The target is MadC, the malonyl-S-ACP:biotin-protein carboxyltransferase of Malonomonas rubra. The site combines a helical stretch rich in acidic residues with neighbouring strands and loops, and the binder is a nanobody.

Target sequence: AKWTELQDKSFLEATARERAVGIVDEGTFTEFCGPFDKIYSPHLPLMGEAIEYDDGLVAGVGKIGKKPIFVISQEGRFIGGSIGEVSGAKMVKTIQLASDLYEEMVSEKPDLPEEMRPAVVISFETGGVRLHEANAGLLAHAEVMDQIQNCRGRVPIISLIGSRVGCFGGMGFVAAATDVIIMSQFGRLGLTGPEVIEQEMGKDEFDASDRALVYRTTGGKHKYIIGDCNYLAADSIRSFRETTTAVLQKPMEEIETFRRIGSMEKIKEQIELVKLSVSLKPKDSMDVWAHAGNENPESLINMTLDEFLAQAKRLKA

Starting nanobody: EVQLVESGGGVVQPGRSLRLSCAASGFTFSSYYMHWVRQAPGKGLEWIGYIYHSGRTFYNPSLKSLVTISRDDSTNTLYLQMNSLRAEDTAIYYCAKGTPLYEAITKGRSFDYWGKGTLVTVSS

The predicted pose of the binder on its target:
Amino acid sequence: AKWTELQDKSFLEATARERAVGIVDEGTFTEFCGPFDKIYSPHLPLMGEAIEYDDGLVAGVGKIGKKPIFVISQEGRFIGGSIGEVSGAKMVKTIQLASDLYEEMVSEKPDLPEEMRPAVVISFETGGVRLHEANAGLLAHAEVMDQIQNCRGRVPIISLIGSRVGCFGGMGFVAAATDVIIMSQFGRLGLTGPEVIEQEMGKDEFDASDRALVYRTTGGKHKYIIGDCNYLAADSIRSFRETTTAVLQKPMEEIETFRRIGSMEKIKEQIELVKLSVSLKPKDSMDVWAHAGNENPESLINMTLDEFLAQAKRLKA
Amino acid sequence: EVQLVESGGGVVQPGRSLRLSCAASGFTFSSYYMHWVRQAPGKGLEWIGYIYHSGRTFYNPSLKSLVTISRDDSTNTLYLQMNSLRAEDTAIYYCAKGTPLYEAITKGRSFDYWGKGTLVTVSS
């Protein structure tokens, strides 16, 4: 599909590759280890020997304006978006390349203009770790967290959550560790999976089989109001691209202010908010919204995105 | 003018170690990642690894246990330490200056300059 047609495509329904190509400027995306990248390169060994074509993860680099944008885009249709050894290695090394490029650029020009600062964009679509590769997948999560830490203060990392599978499991920790989280109203974010929360807290405190509770506590509008995500976008590649672009125009010092706490502290905060949501019963997001000071929570469900954002900004002030 | 001069090659017995050096000039050495590459007789080029200006390294997985790359930015010198040498390690060894990273990853050109090489012969 033409790049301009991708801009109007639903982010929810798009493929991982469509999301990746559509977020960056037309014609600028270079995919790592695609079907045509078998030619010798010093960076092919970074993806490991015998890296299969994409292992459910699209990785590459493009541009927004002058800014290099390293894109990681998960494909939920590939084994539920689960993270394995190859896809984990691709994610780790793509983030590492972004920090390497930043260091090269600053070494040559110590007062690097903000418009040229590299960034990482991660479009999440995963239920978690791949069962048959669980140990490798868990090690990859730790390595990704290390690379995110290495980027802090230097390379902004933007999370996009609006895909069909959402962002669950260990990747919820990863998303919480990034600088900025952009969600659509259809996006779902769990900092841990419901089953992991149930295991840590016991079933009496959190019942993972209550699907309505799980859904109502992970949605984009709810997450925006409680401050677990920084921006809402409409369900289009255009809206995610425009929001990402606007965020990345900010100086790095300002972008850093969107991070609140470390990933473990964020997990504890998420657990407490889930406990509150359960204790309020049966009016899920609306009860939480009313508790947080939203005077007419029922109208929020029916608002357009623009109307919702205007009202939500007033309530968060 | 960019110049890269390898040294330290020669004949060495199997099982021994050898350290190669590469003297760099004509560019800001500390700003660029650097590679080692080798070519065995009658074979194509084989990438050994690179070292970034921060000192972080990455190696060809098949050689990772046998080699160590280091750099000394104060003397503009790149090093390759090779251990437990085998006959199949006989090759001309080249150092190479990395192409600026963005260009390398988008256009597939990994190095823009390299030296004349130094011959290592592993022979009993």

Every structure and binding outcome here is a model's prediction, with nothing measured at the bench. Numbering runs sequentially along each chain, without an antibody scheme. Each variant is made from the parent, the best design so far.

## Variant 1: H35I/F58W

The binder's H35, in CDR1, rests on target P42, while F58 in CDR2 lies against target L46 and K93. With both swapped, the model finds binding far less likely. It cannot place the nanobody reliably, so no new contacts can tell us whether the lost histidine or the bulkier ring is responsible.

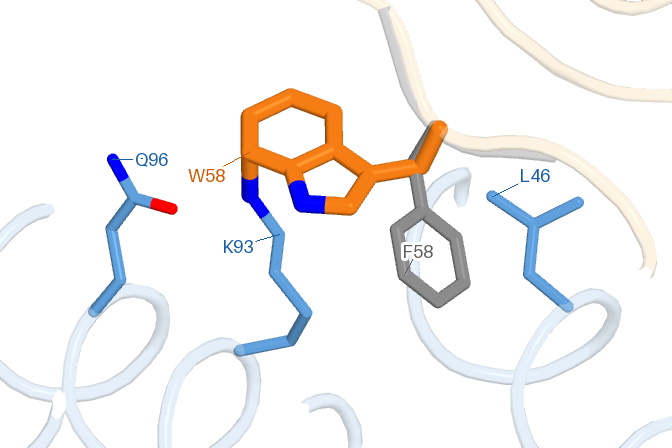
F58W near target L46, K93 and Q96, with the old binder overlaid on the new pose (old side chain gray, new orange, target blue). Each close-up shows one of several predicted models, with close polar atoms joined by dashes; only those that persist from model to model count as bonds in the text.

## Variant 2: I105L/R109L

Both swaps fall in CDR3, where I105 sits against target F32, H43, V61 and F70, and R109 has no lasting partner. This variant is slightly more likely to bind, by the model, and becomes the parent.

L105 meets target F32, L46, F70 and L97, and its backbone hydrogen-bonds to H43. L109 covers target P45 and L46. Leucine plausibly suits these nonpolar surfaces, though neither swap can be credited alone.

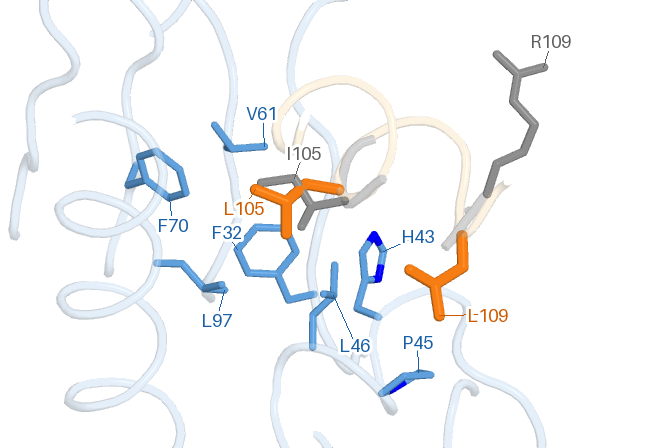
I105L/R109L among target F32, H43, P45, L46, F70 and L97.

## Variant 3: T106M/L109R

In CDR3, T106 grazes target T30 and V61, and L109 lies on target P45 and L46. The model rates the variant less likely to bind, so the parent stays.

M106 reaches target V61, K63 and P68, but R109 finds no stable contact. The nanobody shifts, and its W47 and Y50 lose their hold on target P45 and L46. Accommodating the longer methionine may cost packing elsewhere.

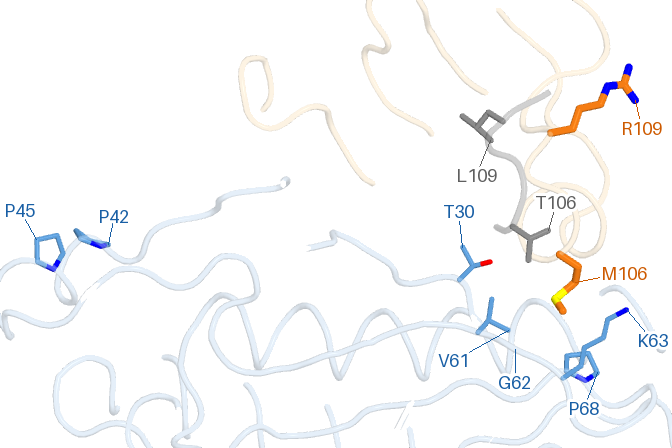
T106M/L109R with target P45, V61, K63 and P68.

## Variant 4: H53K/L109R

H53 in CDR2 leans on target E103 and E104. Its swap to lysine comes with arginine in place of L109, which covers target P45 and L46. Predicted binding becomes far less likely, and both swaps are dropped.

Lysine beside glutamates sounds attractive, but no dependable pose emerges. The flat histidine ring may fit better there, although the second swap clouds that reading.

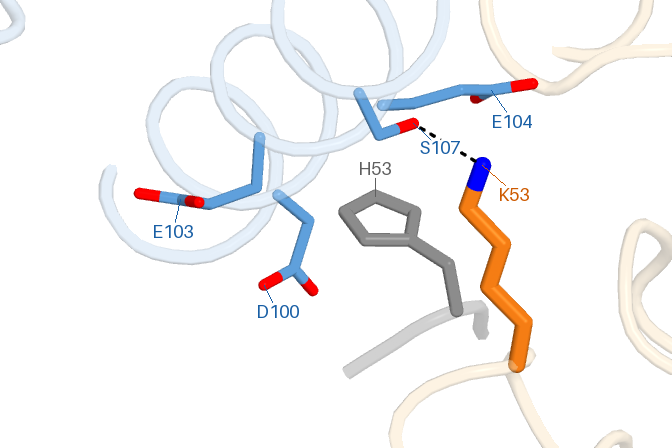
H53K beside target D100, E103, E104 and S107.

## Variant 5: L109K

This time only L109 changes, exchanging the leucine against target P45 and L46 for lysine. By the model, the result is far more likely to bind, and it is the new parent.

K109 holds no persistent contact. Instead, CDR1 gains: S31 hydrogen-bonds to target S107, Y32 meets target E104, and Y33 meets target L46. Lysine's own contacts do not explain the improvement; perhaps a side chain comfortable in water lets the loops settle better.

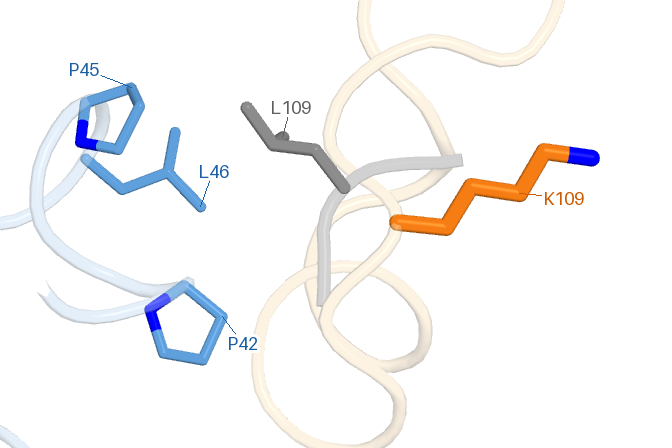
L109K near target P42, P45 and L46.

## Variant 6: E103A/K109R

Neither the binder's E103 nor its K109, both in CDR3, steadily touches the target. Swapping them leaves the nanobody less likely to bind in the model, and the parent stands.

A103 remains unengaged and R109 only brushes target Y40. The binder's Y32 and Y33 lose their recently gained packing, suggesting that residues outside the interface can influence how it sits.

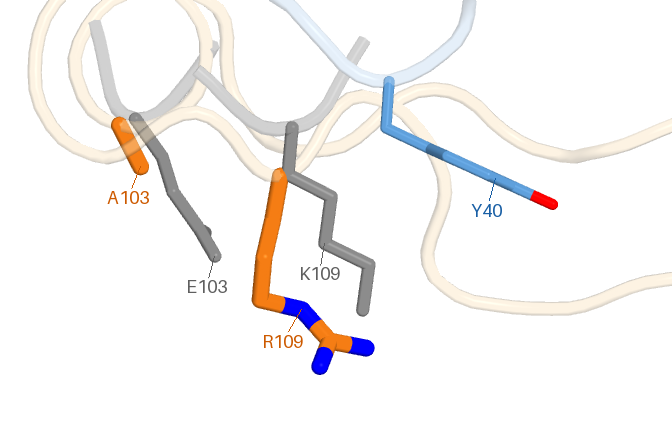
E103A/K109R with target Y40.

## Variant 7: S30T/K109R

These are conservative swaps at S30 in CDR1 and K109 in CDR3, neither of which has a regular target partner. The modelled chance of binding falls, and neither is kept.

The new side chains also stay unengaged, but the pose moves and binder Y33 loses its hydrogen bond to target D100. That rearrangement may be the cost, though its cause is unclear.

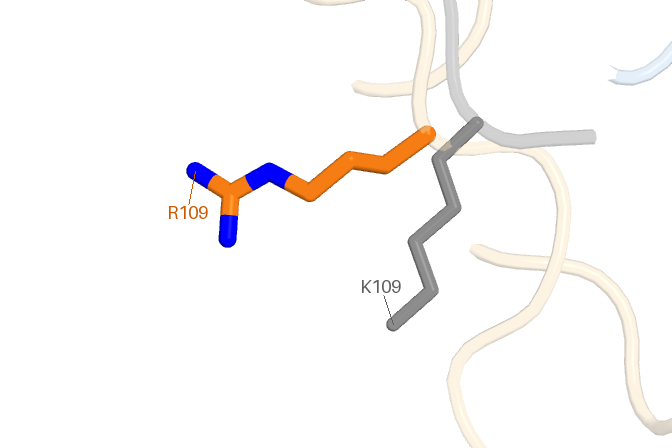
K109R, with no target residue near enough to draw.

## Variant 8: H53Y/K109R

In this parent, CDR2's H53 hydrogen-bonds to target E103, while K109 is still free. The model judges the pair of swaps to make binding far less likely, so the parent is unchanged.

No trustworthy pose is found. Both replacements for H53 have now ended this way, hinting that a compact polar ring suits the spot, but each came with arginine at binder position 109.

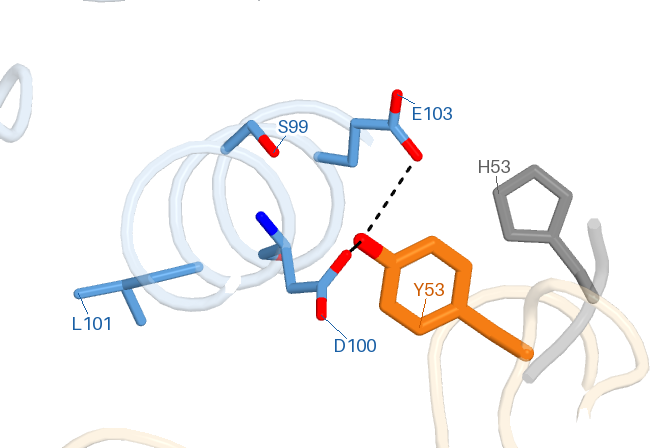
H53Y beside target S99, D100, L101 and E103.

## Variant 9: K97R/K109R

Two CDR3 lysines, both without stable target contacts, become arginines. This variant is far less likely to bind, according to the model, and is set aside.

Neither arginine engages the target, yet binder Y32 and Y33 lose their hydrogen bonds to target E108 and D100. K97 lies at the base of CDR3, where a broader charged group could disturb the neighbouring loops even though the charge is preserved.

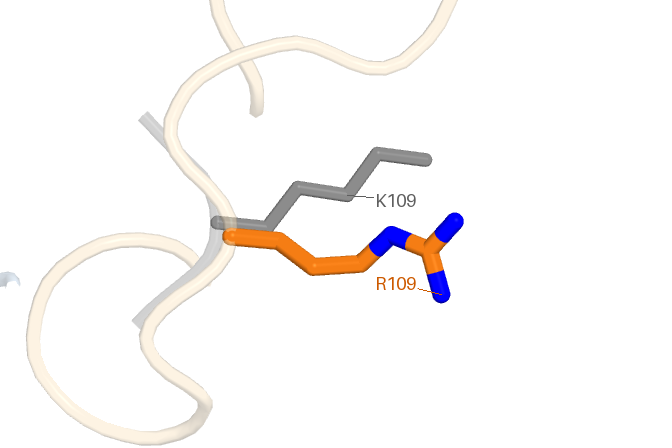
K109R, with no target residue within drawing range.

## Variant 10: T28R/F58E

T28 in CDR1 skims target E108, and F58 in CDR2 now rests on target G48 and E49. The model makes this variant more likely to bind, and both swaps pass into the parent.

R28 hydrogen-bonds to the backbone of target S107, while E58 forms a salt bridge with target K93. A longer hydrogen-bond donor and a complementary charge appear to secure opposite ends of the helical stretch. Either or both could supply the gain.

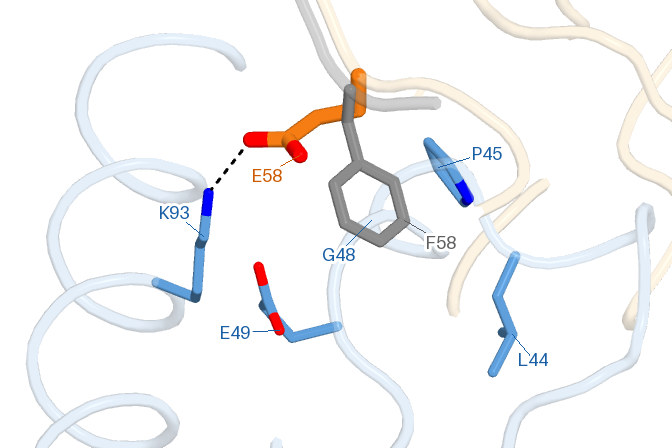
F58E with target L44, P45, G48, E49 and K93.

## Variant 11: Y52N

Y52 in CDR2 lies across target D100 and E103, hydrogen-bonding to E103 and to the backbone of D100. With asparagine, the nanobody is about as likely to bind as before, by the model, and the parent keeps tyrosine.

N52 hydrogen-bonds to target D100, and binder H53 takes up packing against target D100 and E103. That compensation may be why the large ring is dispensable.

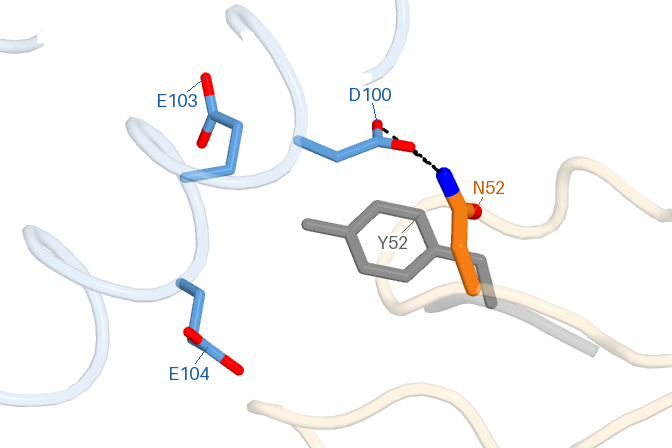
Y52N beside target D100, E103 and E104.

## Variant 12: R28T/K109R

Two positions return to their starting residues: R28, which bonds to the backbone of target S107, and K109, which now grazes target H43. Binding is predicted to be slightly less likely, and the parent is retained.

T28 only brushes target S107 and E108, and R109 has no firm contact. The lost hydrogen bond may contribute, but the small drop suggests that neither swap is very costly with E58 in place.

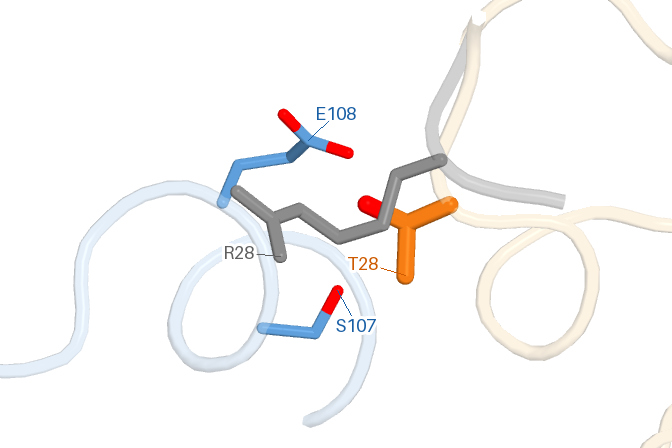
R28T near target S107 and E108.

## Variant 13: Y50N/E58W/K109R

In CDR2, Y50 sits on target P45 and E58 pairs with target K93; in CDR3, K109 lightly touches target H43. The three swaps lower the modelled likelihood of binding and are discarded.

W58 spreads over target H43, L44, P45 and K93, but N50 scarcely reaches target P42 and H43, and R109 is unengaged. The added packing may not repay the loss of a salt bridge and a ring against proline.

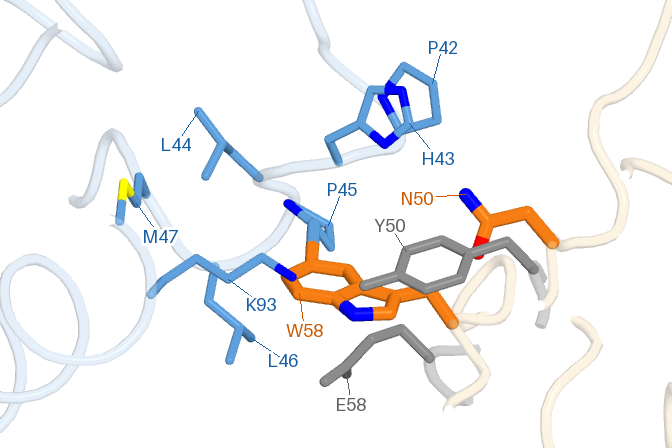
Y50N/E58W with target P42, H43, L44, P45 and K93.

## Variant 14: Y50N/K109R/S110A

Here the swaps at Y50, on target P45, and K109, near target H43, join one at CDR3's S110, which hydrogen-bonds to the backbone of target P42. The model finds this variant less likely to bind, and the parent remains.

A110 nestles against target Y40, S41 and P42, making a backbone-to-backbone hydrogen bond with Y40. N50 and R109 make only glancing contacts. Both variants carrying Y50N fall behind, consistent with a useful tyrosine, though that swap is never tested alone.

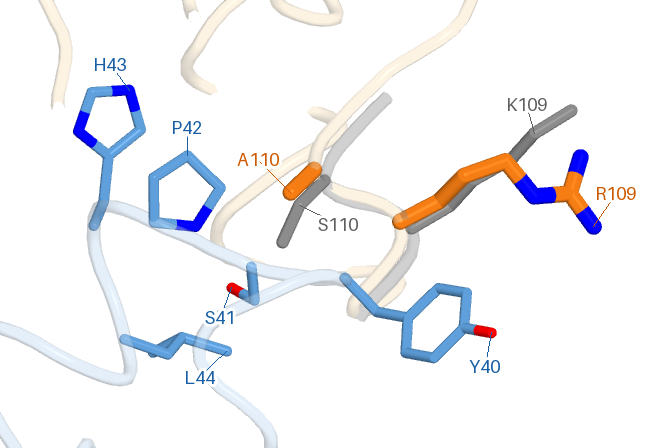
K109R/S110A beside target Y40, S41, P42 and H43.

## The best design and what the target wants

The best design is variant 10, which carries T28R/F58E/I105L/R109K relative to the start. By the model it is far more likely to bind than the starting nanobody, though its interface is predicted with only moderate confidence.

Final nanobody: EVQLVESGGGVVQPGRSLRLSCAASGFRFSSYYMHWVRQAPGKGLEWIGYIYHSGRTEYNPSLKSLVTISRDDSTNTLYLQMNSLRAEDTAIYYCAKGTPLYEALTKGKSFDYWGKGTLVTVSS

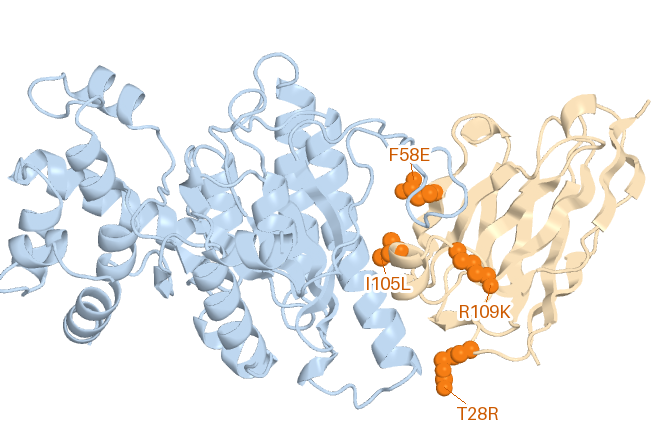
The final complex, with the target pale blue, the binder pale orange and side chains changed from the start as orange spheres.

Along the target's helical stretch, the predictions favor hydrogen bonds and matched charges. Binder R28, S31 and Y32 engage target S107 and E108, binder Y33 and R56 hold target D100, and binder E58 pairs with target K93. Binder position 52 accepts tyrosine or asparagine, both of which bond to target D100.

The target's nonpolar patch, including F32, V61, P68, F70 and L97, is served by leucine and aromatic side chains: the binder's L101, Y102 and L105. Around target P42 and P45, the favored design presents the rings of W47, Y50 and F111, with a hydrogen bond from S110.

On the binder, the predictions clearly prefer lysine to leucine at 109, despite its minimal contact. More tentatively, because these swaps came in combinations, they favor keeping Y50, H53 and K97, and avoiding tryptophan at 58 and arginine at 109.